User: I want to understand what makes a small binder suit FlgB, a flagellar basal body rod protein, here from Acidimicrobiaceae. The sequences are these.

Target, FlgB: MGGPVVQALQFALDGLTIQQNVQANNIANVSTPGFTASRVDFASSLQSALASSTSGAPAVASVAITGSSRLPSTNGNNVSMSQELVGIEKSTVWYQSASAEINNQYHLMRGSAGGSY
Starting binder, 63 residues: MSEELKAIIILLGIIKGNSGIDEDDLKSPEETLDELKEYIKEEYPDIPDEEIEEFIDKLKSFL

In silico complex, binder last:
Amino acid sequence: MGGPVVQALQFALDGLTIQQNVQANNIANVSTPGFTASRVDFASSLQSALASSTSGAPAVASVAITGSSRLPSTNGNNVSMSQELVGIEKSTVWYQSASAEINNQYHLMRGSAGGSY
Amino acid sequence: MSEELKAIIILLGIIKGNSGIDEDDLKSPEETLDELKEYIKEEYPDIPDEEIEEFIDKLKSFL
Repeated sequence: MGGPVVQALQFALDGLTIQQNVQANNIANVSTPGFTASRVDFASSLQSALASSTSGAPAVASVAITGSSRLPSTNGNNVSMSQELVGIEKSTVWYQSASAEINNQYHLMRGSAGGSY
Repeated sequence: MSEELKAIIILLGIIKGNSGIDEDDLKSPEETLDELKEYIKEEYPDIPDEEIEEFIDKLKSFL
């Protein structure tokens, strides 16, 4: 399936999916006493994957999940609904952008009729 | 502009949007795309500015 750049796009989609799932889980726990929101960090792995795609070297990709450092409220919960919703909006834009580009790359490799999306 | 470059631009946008540890980095998706636009214009001067702007505008259509 495609070259190194397509592989990096596929990793990005995987990371964005995990990010969206984590964001939804944070929102589901907005009222849970003692809950610490989770954060997803895959930017450094994606940066390494992108650098490898331009050099042709194999990429190693991973997604890190860590606890948010936001100051908690009095019940120990540090979920911010507004920050989670903004994060989902961003993740959706990037997911749709990467997904559309993967479809374009796939159609070009196959030489098929013009793609949609 | 090549499809490979378009993919690289998207990847750079994701990296820039997901690179902070700090919780207060809440740039809007539109602001993030505008910053990416200017970055790509500077990094790829051989590509007409109009092509870069059209591609970024297409990404903004997902907002």

How does the starting design sit?

Expert: Mostly through its first helix. Binder I10, L11, I14 and I15 face a largely nonpolar surface on the target that includes L9, F42, L46, L50, W94 and A98. Near the start of that helix, E3 makes a backbone H-bond to target Q105 but lies close to E101, which has the same charge. At the far end, E23 forms salt bridges with target R39 and R70. The loop that follows places K27's backbone in an H-bond to target K90. Further along, L33 rests on W94, F62 on Q96 and S97, and L63 on V93. Both the structures and the effects on binding described here are computed estimates; no experiment has tested them.

User: Take G17M and D22N together. How would you characterise their impact on the bound state?

Expert: Neither G17 nor D22, both on helix 1, has a steady target contact. The bound state is predicted to be stabilised, plainly so, and this becomes the running best. M17 now covers parts of target Q19, K90 and W94, while N22 H-bonds to the backbone of V40 and, through its own backbone, to R39. Methionine probably helps by offering nonpolar surface where glycine has none, but the pair can't be separated.

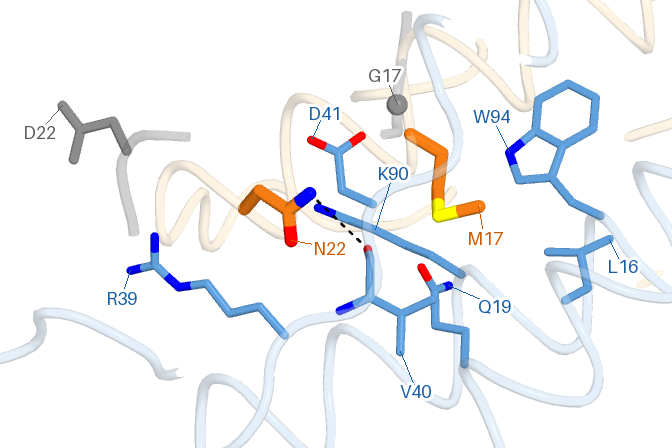
G17M and D22N beside target Q19, R39, V40, K90 and W94, with old side chains gray, new ones orange and target residues blue. Here and below, any dashes link polar atoms that lie close in one sampled model; the discussion ignores those that don't recur across predictions.

User: Next, I14K with S19D. How would you describe the impact on binding?

Expert: I14 sits in a nonpolar pocket formed by target A12, L16, F42, L46 and W94; S19 only grazes A43. The predicted impact is negative, and by a wide margin, so the running best stays. The model no longer places the binder with confidence, which leaves no new contacts to interpret. A charged lysine in a greasy pocket is a likely problem, though S19D may contribute.

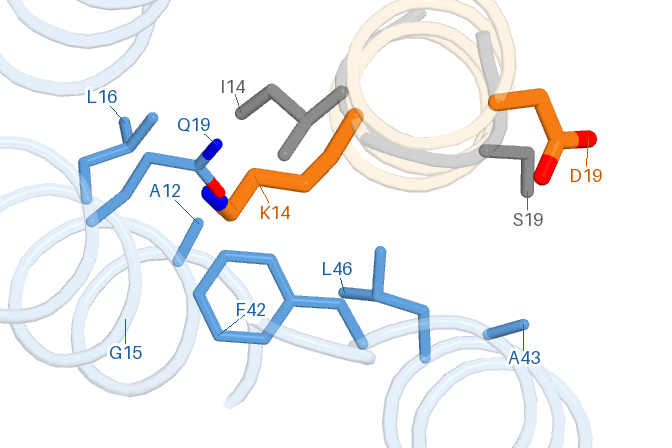
I14K and S19D near target A12, L16, F42, A43 and L46.

User: Does K27N strengthen or weaken the complex with the target?

Expert: K27, in the loop after helix 1, H-bonds to target K90 through its backbone. The substitution is predicted to weaken the complex, so it is not kept. N27 retains that backbone bond, but N22 loses its H-bond to the backbone of V40, and D25 loses its own backbone bond to K90. The contacts don't show why so local a change spreads.

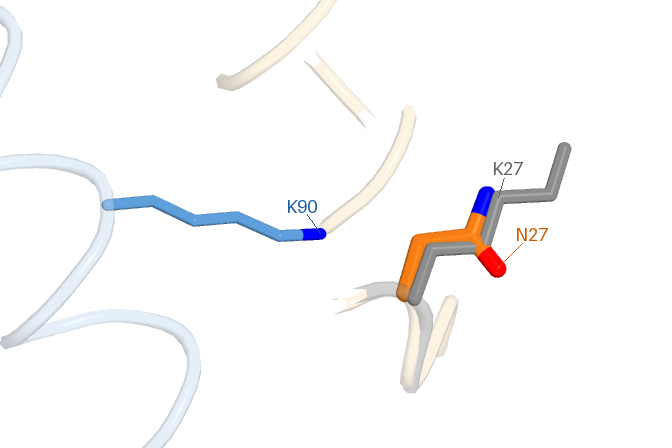
K27N in the loop beside target K90.

User: Would F55R help or hurt the interaction? F55 is on helix 3.

Expert: F55 has no steady contact with the target. Even so, the substitution is predicted to hurt, and the running best is unchanged. R55 doesn't reach the target either. Elsewhere K6 gains a salt bridge with E101, while I10 loses W94 and D24 loses a backbone H-bond to Q83. F55 may matter to the binder's own packing, but the contacts can't confirm that.

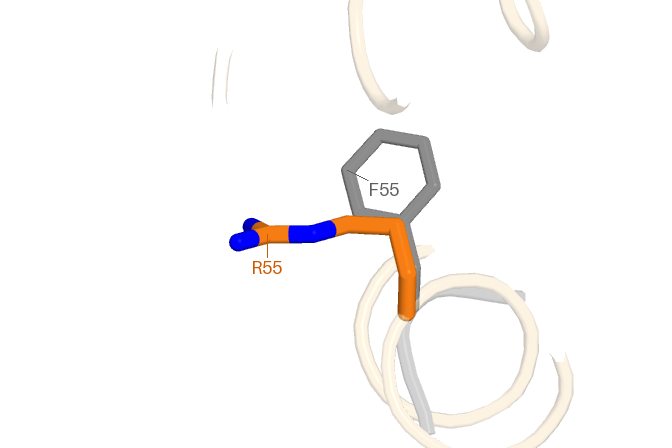
F55R, with the old binder laid onto the new pose and no target residue close enough to be drawn.

User: Let me know whether L26E tends to improve or spoil binding to the target.

Expert: L26, in the loop, lies against target S82, Q83 and V86. On the predictions, L26E tends to spoil binding, and it is set aside. E26 has only loose contact with Q83, V86 and K90, and L36 and L59 both lose W94. Giving up nonpolar cover over V86 is a plausible cost.

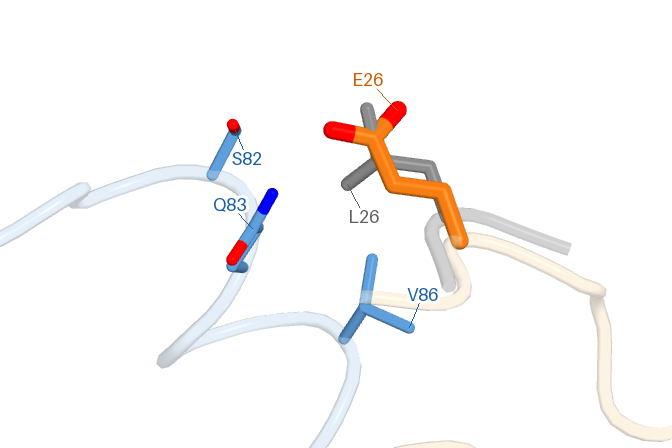
L26E beside target S82, Q83 and V86.

User: Does the variant with M17I and F62Q enhance binding to the target?

Expert: M17 covers Q19, K90 and W94; F62, on helix 3, covers Q96 and S97. No, binding is predicted to be reduced, and the running best stands. I17 keeps K90 and W94 but loses Q19, and Q62 barely reaches S97. L36 and L59 also come away from W94. The likely theme is less nonpolar surface buried, with the blame shared between two substitutions.

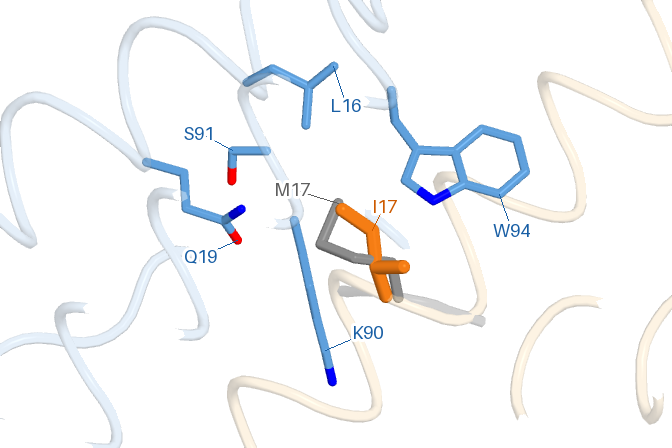
M17I near target L16, Q19, K90 and W94.

User: How would you characterise the impact of D25N on the bound state?

Expert: D25, in the loop, makes a backbone H-bond to target K90. The bound state is predicted to be destabilised, so D25 stays. N25 has no steady target contact. Aspartate's negative charge probably suits the positive K90, and asparagine lacks it.

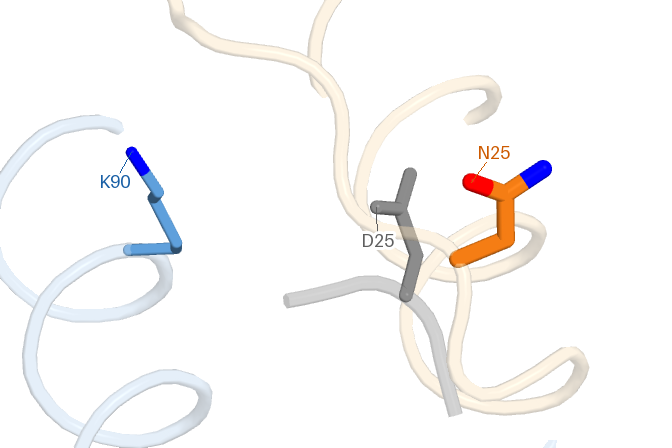
D25N in the loop beside target K90.

User: And I15V, in helix 1? How would you describe its impact on binding?

Expert: I15 rests on target L46 and Q47. The impact is negligible, most likely: the prediction is about level with the running best, which is kept. V15 touches the same two residues. Both side chains are nonpolar and differ little in size, which fits the result.

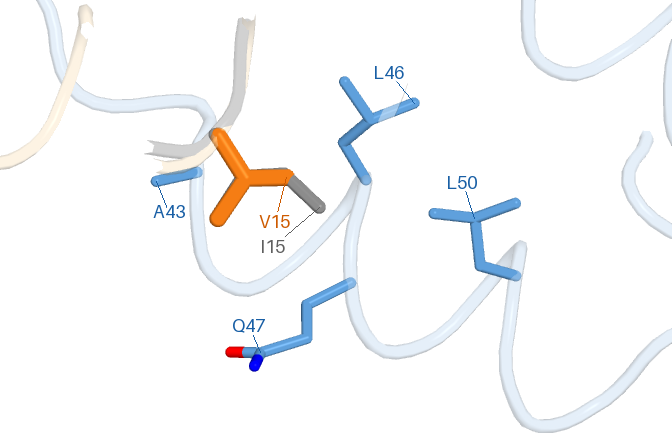
I15V near target A43, L46, Q47 and L50.

User: E3 sits close to a like charge. Does E3N strengthen or weaken the complex?

Expert: Besides lying near target E101, E3 makes a backbone H-bond to Q105 and touches L108. The substitution is predicted to weaken the complex, and it isn't carried forward. That is hard to explain from the contacts: N3 keeps Q105 and L108, adds an H-bond to N104 and removes the like charge.

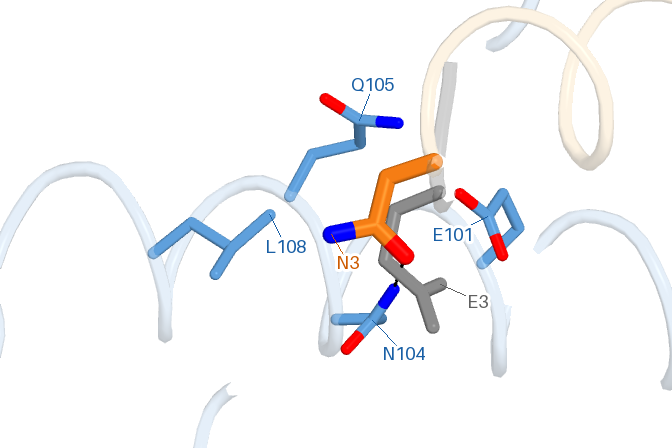
E3N near target E101, N104, Q105 and L108.

User: Now four at once: I14L, I21H, K27D and S28E. Would they help or hurt the interaction?

Expert: I14 fills the pocket described earlier, I21 touches target G87, K27 bonds to K90 through its backbone, and S28 only brushes K90. Together they are predicted to hurt badly, so none is kept. L14 holds on to just L16 and W94, H21 barely meets R39, D27 keeps the backbone bond, and E28 has no steady contact. N22 also loses its H-bonds to R39 and V40. A less well-filled pocket may be part of it, but the four can't be untangled.

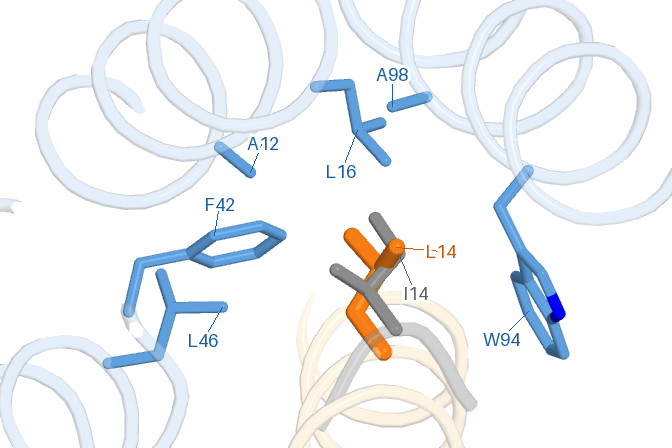
I14L in the pocket formed by target A12, L16, F42, L46 and W94.

User: What about K6Q, I14G, I15F and L59P? Do they tend to improve or spoil binding?

Expert: K6 barely meets target E101, I14 fills its pocket, I15 covers L46 and Q47, and L59 leans on W94. The set tends to spoil binding, with a large predicted loss, and the running best remains. G14 scarcely touches F42 and W94. F15 reaches F42, A43 and L46, P59 touches W94 and S97, and Q6 meets V5. Glycine has no side chain to fill the pocket, a likely contributor among four changes.

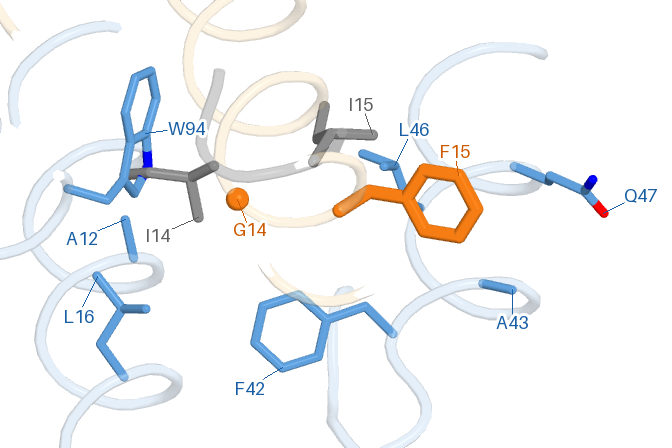
I14G and I15F near target A12, L16, F42, L46, Q47 and W94.

User: Back to the loop. Does D25I enhance binding to the target?

Expert: D25 again starts with its backbone H-bond to target K90. No, binding is predicted to be reduced, and D25 is retained. I25 hardly touches K90, while I10 loses W94 and D24 loses its backbone bond to Q83. As with D25N, the loss of a negative charge near K90 is a reasonable explanation.

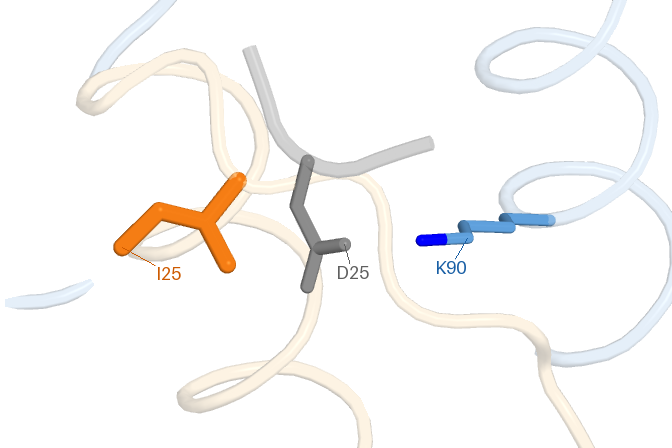
D25I in the loop beside target K90.

User: How would you characterise the impact of I10E, I21L, L26V and L59E, taken together?

Expert: I10 covers target W94, S97, A98 and E101; I21 touches G87, L26 meets S82, Q83 and V86, and L59 leans on W94. The bound state is predicted to be destabilised, so the running best doesn't change. E10 gains H-bonds to S97 and to the backbone of A98, and E59 one to S97. L21 adds Q19, but V26 keeps only Q83. Placing E10's negative charge beside E101 is one likely cost, though not a proven one in a group of four.

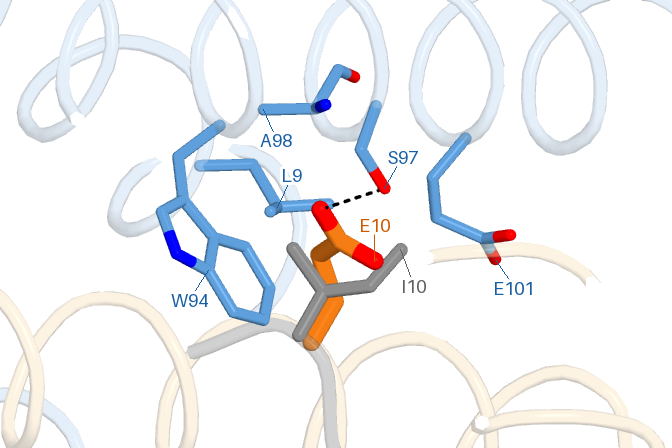
I10E near target L9, W94, S97, A98 and E101.

User: Consider E4H, L12V, S28Q and L63Y. How would you describe their impact on binding?

Expert: E4 touches target V5, L12 touches L50, S28 brushes K90, and L63 rests on V93. The impact is negative, most likely, and large; all four are dropped. H4 still meets V5 and Y63 still meets V93, but V12 barely reaches L50 and Q28 has no steady contact. Backbone H-bonds from N22 to R39 and from D25 to K90 disappear. These contacts don't fully account for so large a drop.

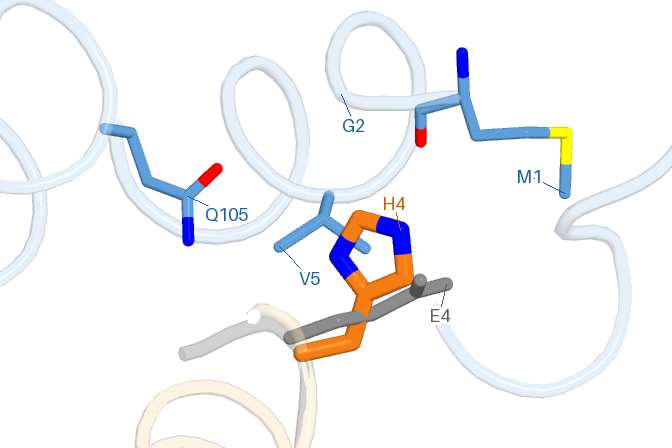
E4H near target M1, G2, V5 and Q105.

User: Suppose L26E returns, now with G20S, D24G and L63A. Does this strengthen or weaken the complex?

Expert: G20 has no steady target contact. D24 forms salt bridges with target R39 and R70 plus a backbone H-bond to Q83, L26 covers S82, Q83 and V86, and L63 rests on V93. The set is predicted to strengthen the complex, plainly, and becomes the running best. E26 now H-bonds to S82 and touches Q83, while S20, G24 and A63 make only faint contacts with K90, Q83 and V93. The contacts don't explain the gain, since several are lost. L26E fared worse alone, so its value seems to depend on its companions.

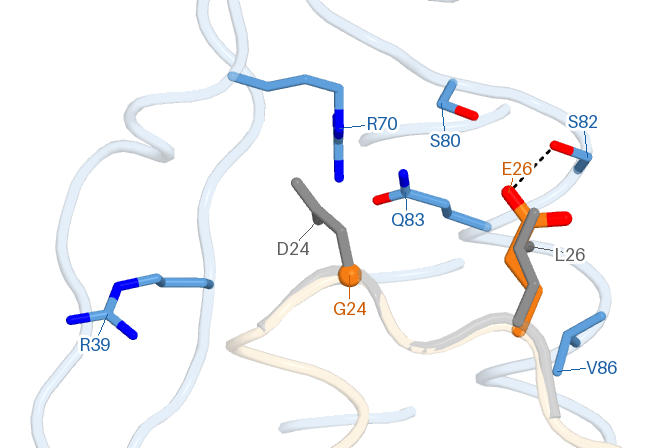
L26E and D24G near target R39, R70, S82, Q83 and V86.

User: On helix 2, would T32D help or hurt the interaction with the target?

Expert: T32 barely touches target K90. The substitution is predicted to help, plainly, and it joins the running best. D32 forms a salt bridge with K90. D25 does too, in place of its backbone bond, and M17 and I21 both settle against Q19. Opposite charges offer a simple reason, and here a single substitution carries the result.

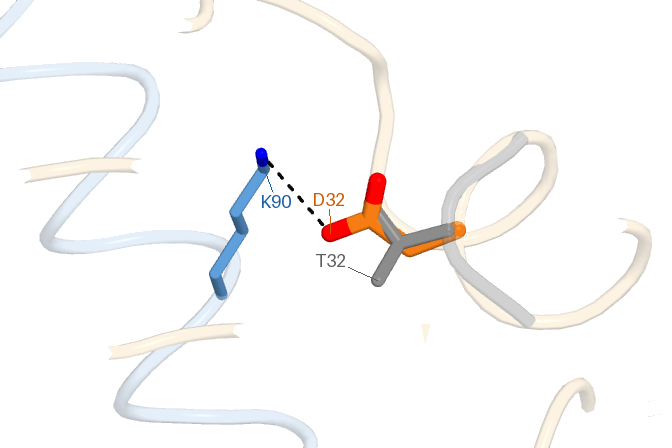
T32D beside target K90.

User: Does N22E tend to improve or spoil binding?

Expert: N22 lies against target R39 and H-bonds to the backbone of V40. N22E tends to spoil binding, according to the predictions, so N22 stays. E22 still touches R39, but the H-bond to V40 is gone, I21 loses K90, and E26 no longer rests on S82. A charge opposite to R39's apparently doesn't make up for the lost H-bond.

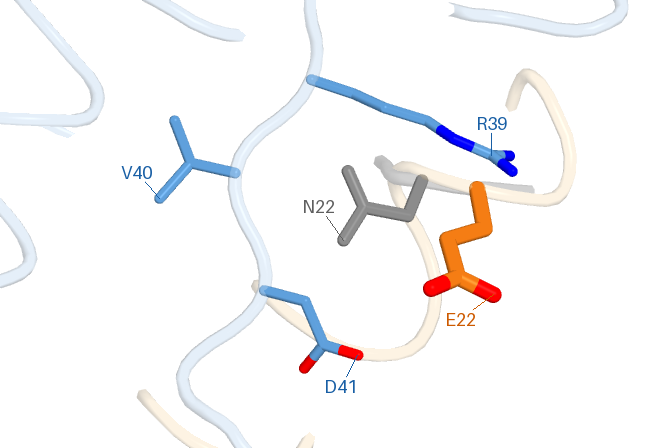
N22E near target R39, V40 and D41.

User: Does the variant with K6R, I10L, N18Y and S20Q enhance binding?

Expert: K6 and S20 barely touch target E101 and K90. I10 covers W94, S97, A98 and E101. N18 H-bonds to Q19 and to the backbones of V40, F42 and A43. No, binding is predicted to be reduced, and the running best holds. R6 gains a salt bridge with E101 and Q20 an H-bond to K90. L10 loses A98 but gains L9. Y18 bonds instead to the backbones of G15 and L16, and L11 loses L46. The new polar contacts may not repay those N18 gave up, though four changes are mixed here.

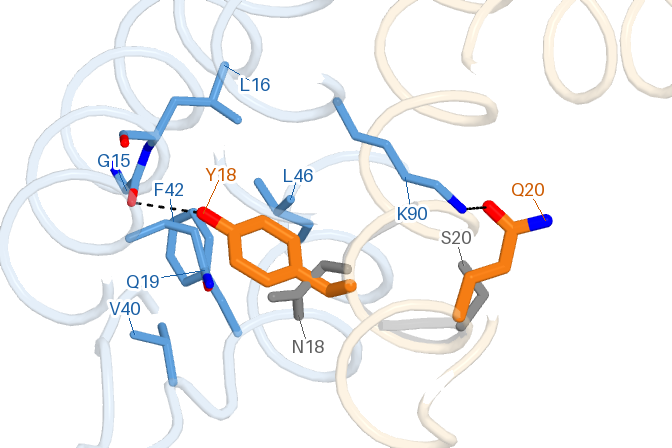
N18Y and S20Q near target G15, L16, Q19, V40, F42 and K90.

User: And E4K, I10Y, M17R and G24Q? How would you characterise their impact on the bound state?

Expert: E4 brushes target V5 and Q105, I10 covers W94, S97, A98 and E101, M17 covers Q19, K90 and W94, and G24 barely meets Q83. The bound state is predicted to be strongly destabilised, so none is adopted. The model finds no trustworthy placement for the binder, so new contacts can't be read. M17R would bring a positive charge towards K90, one plausible problem among four changes.

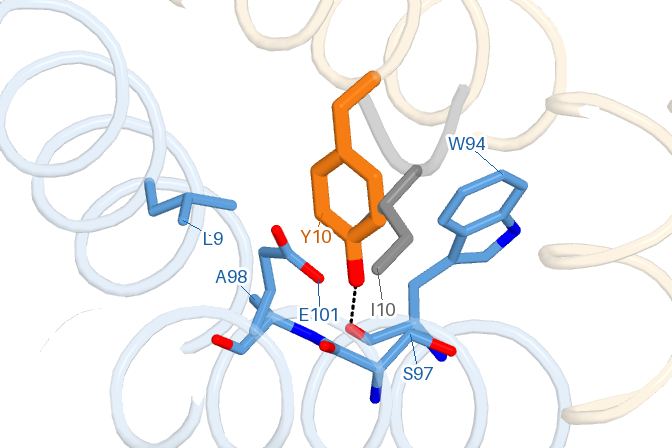
I10Y near target L9, W94, S97, A98 and E101.

User: Which design is the overall best, then?

Expert: The one that took T32D, carrying G17M, D22N, G20S, D24G, L26E, L63A and T32D. It is predicted to bind far better than the start.

Final binder: MSEELKAIIILLGIIKMNSSINEGDEKSPEEDLDELKEYIKEEYPDIPDEEIEEFIDKLKSFA

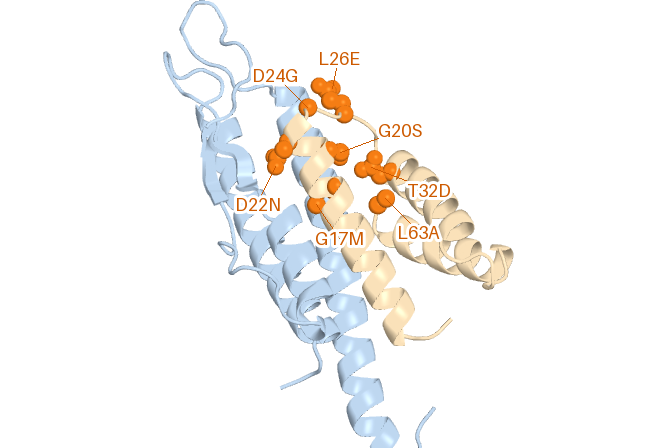
The whole final complex, with the target pale blue, the binder pale orange and the side chains that differ from the start as orange spheres.

User: What does this target want from a binder?

Expert: The predictions favor a nonpolar face on helix 1. I14 belongs in the pocket of target A12, L16, F42, L46 and W94: lysine, leucine and glycine there all came with large losses, though always alongside other changes. I10 is best left as isoleucine on present evidence, with the same caution. Position 15 accepts isoleucine or valine equally. At 17, methionine looks better than isoleucine or arginine, again only from grouped changes.

Around those residues, polar side chains need to match their neighbors. N22 suits the edge near R39 and V40, and glutamate there is worse on its own. N18 offers several H-bonds that are worth keeping. Near K90, negative charge is favored: D32 helps by itself, while replacing D25 with asparagine or isoleucine hurts. K27 is also better kept, although the contacts don't say why.

Avoid placing charge in the nonpolar pocket or trimming the side chains that fill it. Don't assume that a new H-bond means a gain, because E3N adds one and still looks worse. Nor is a residue free to change because it misses the target, as F55R shows. Finally, judge E26 in context: it looks poor alone and acceptable only with G20S, D24G and L63A.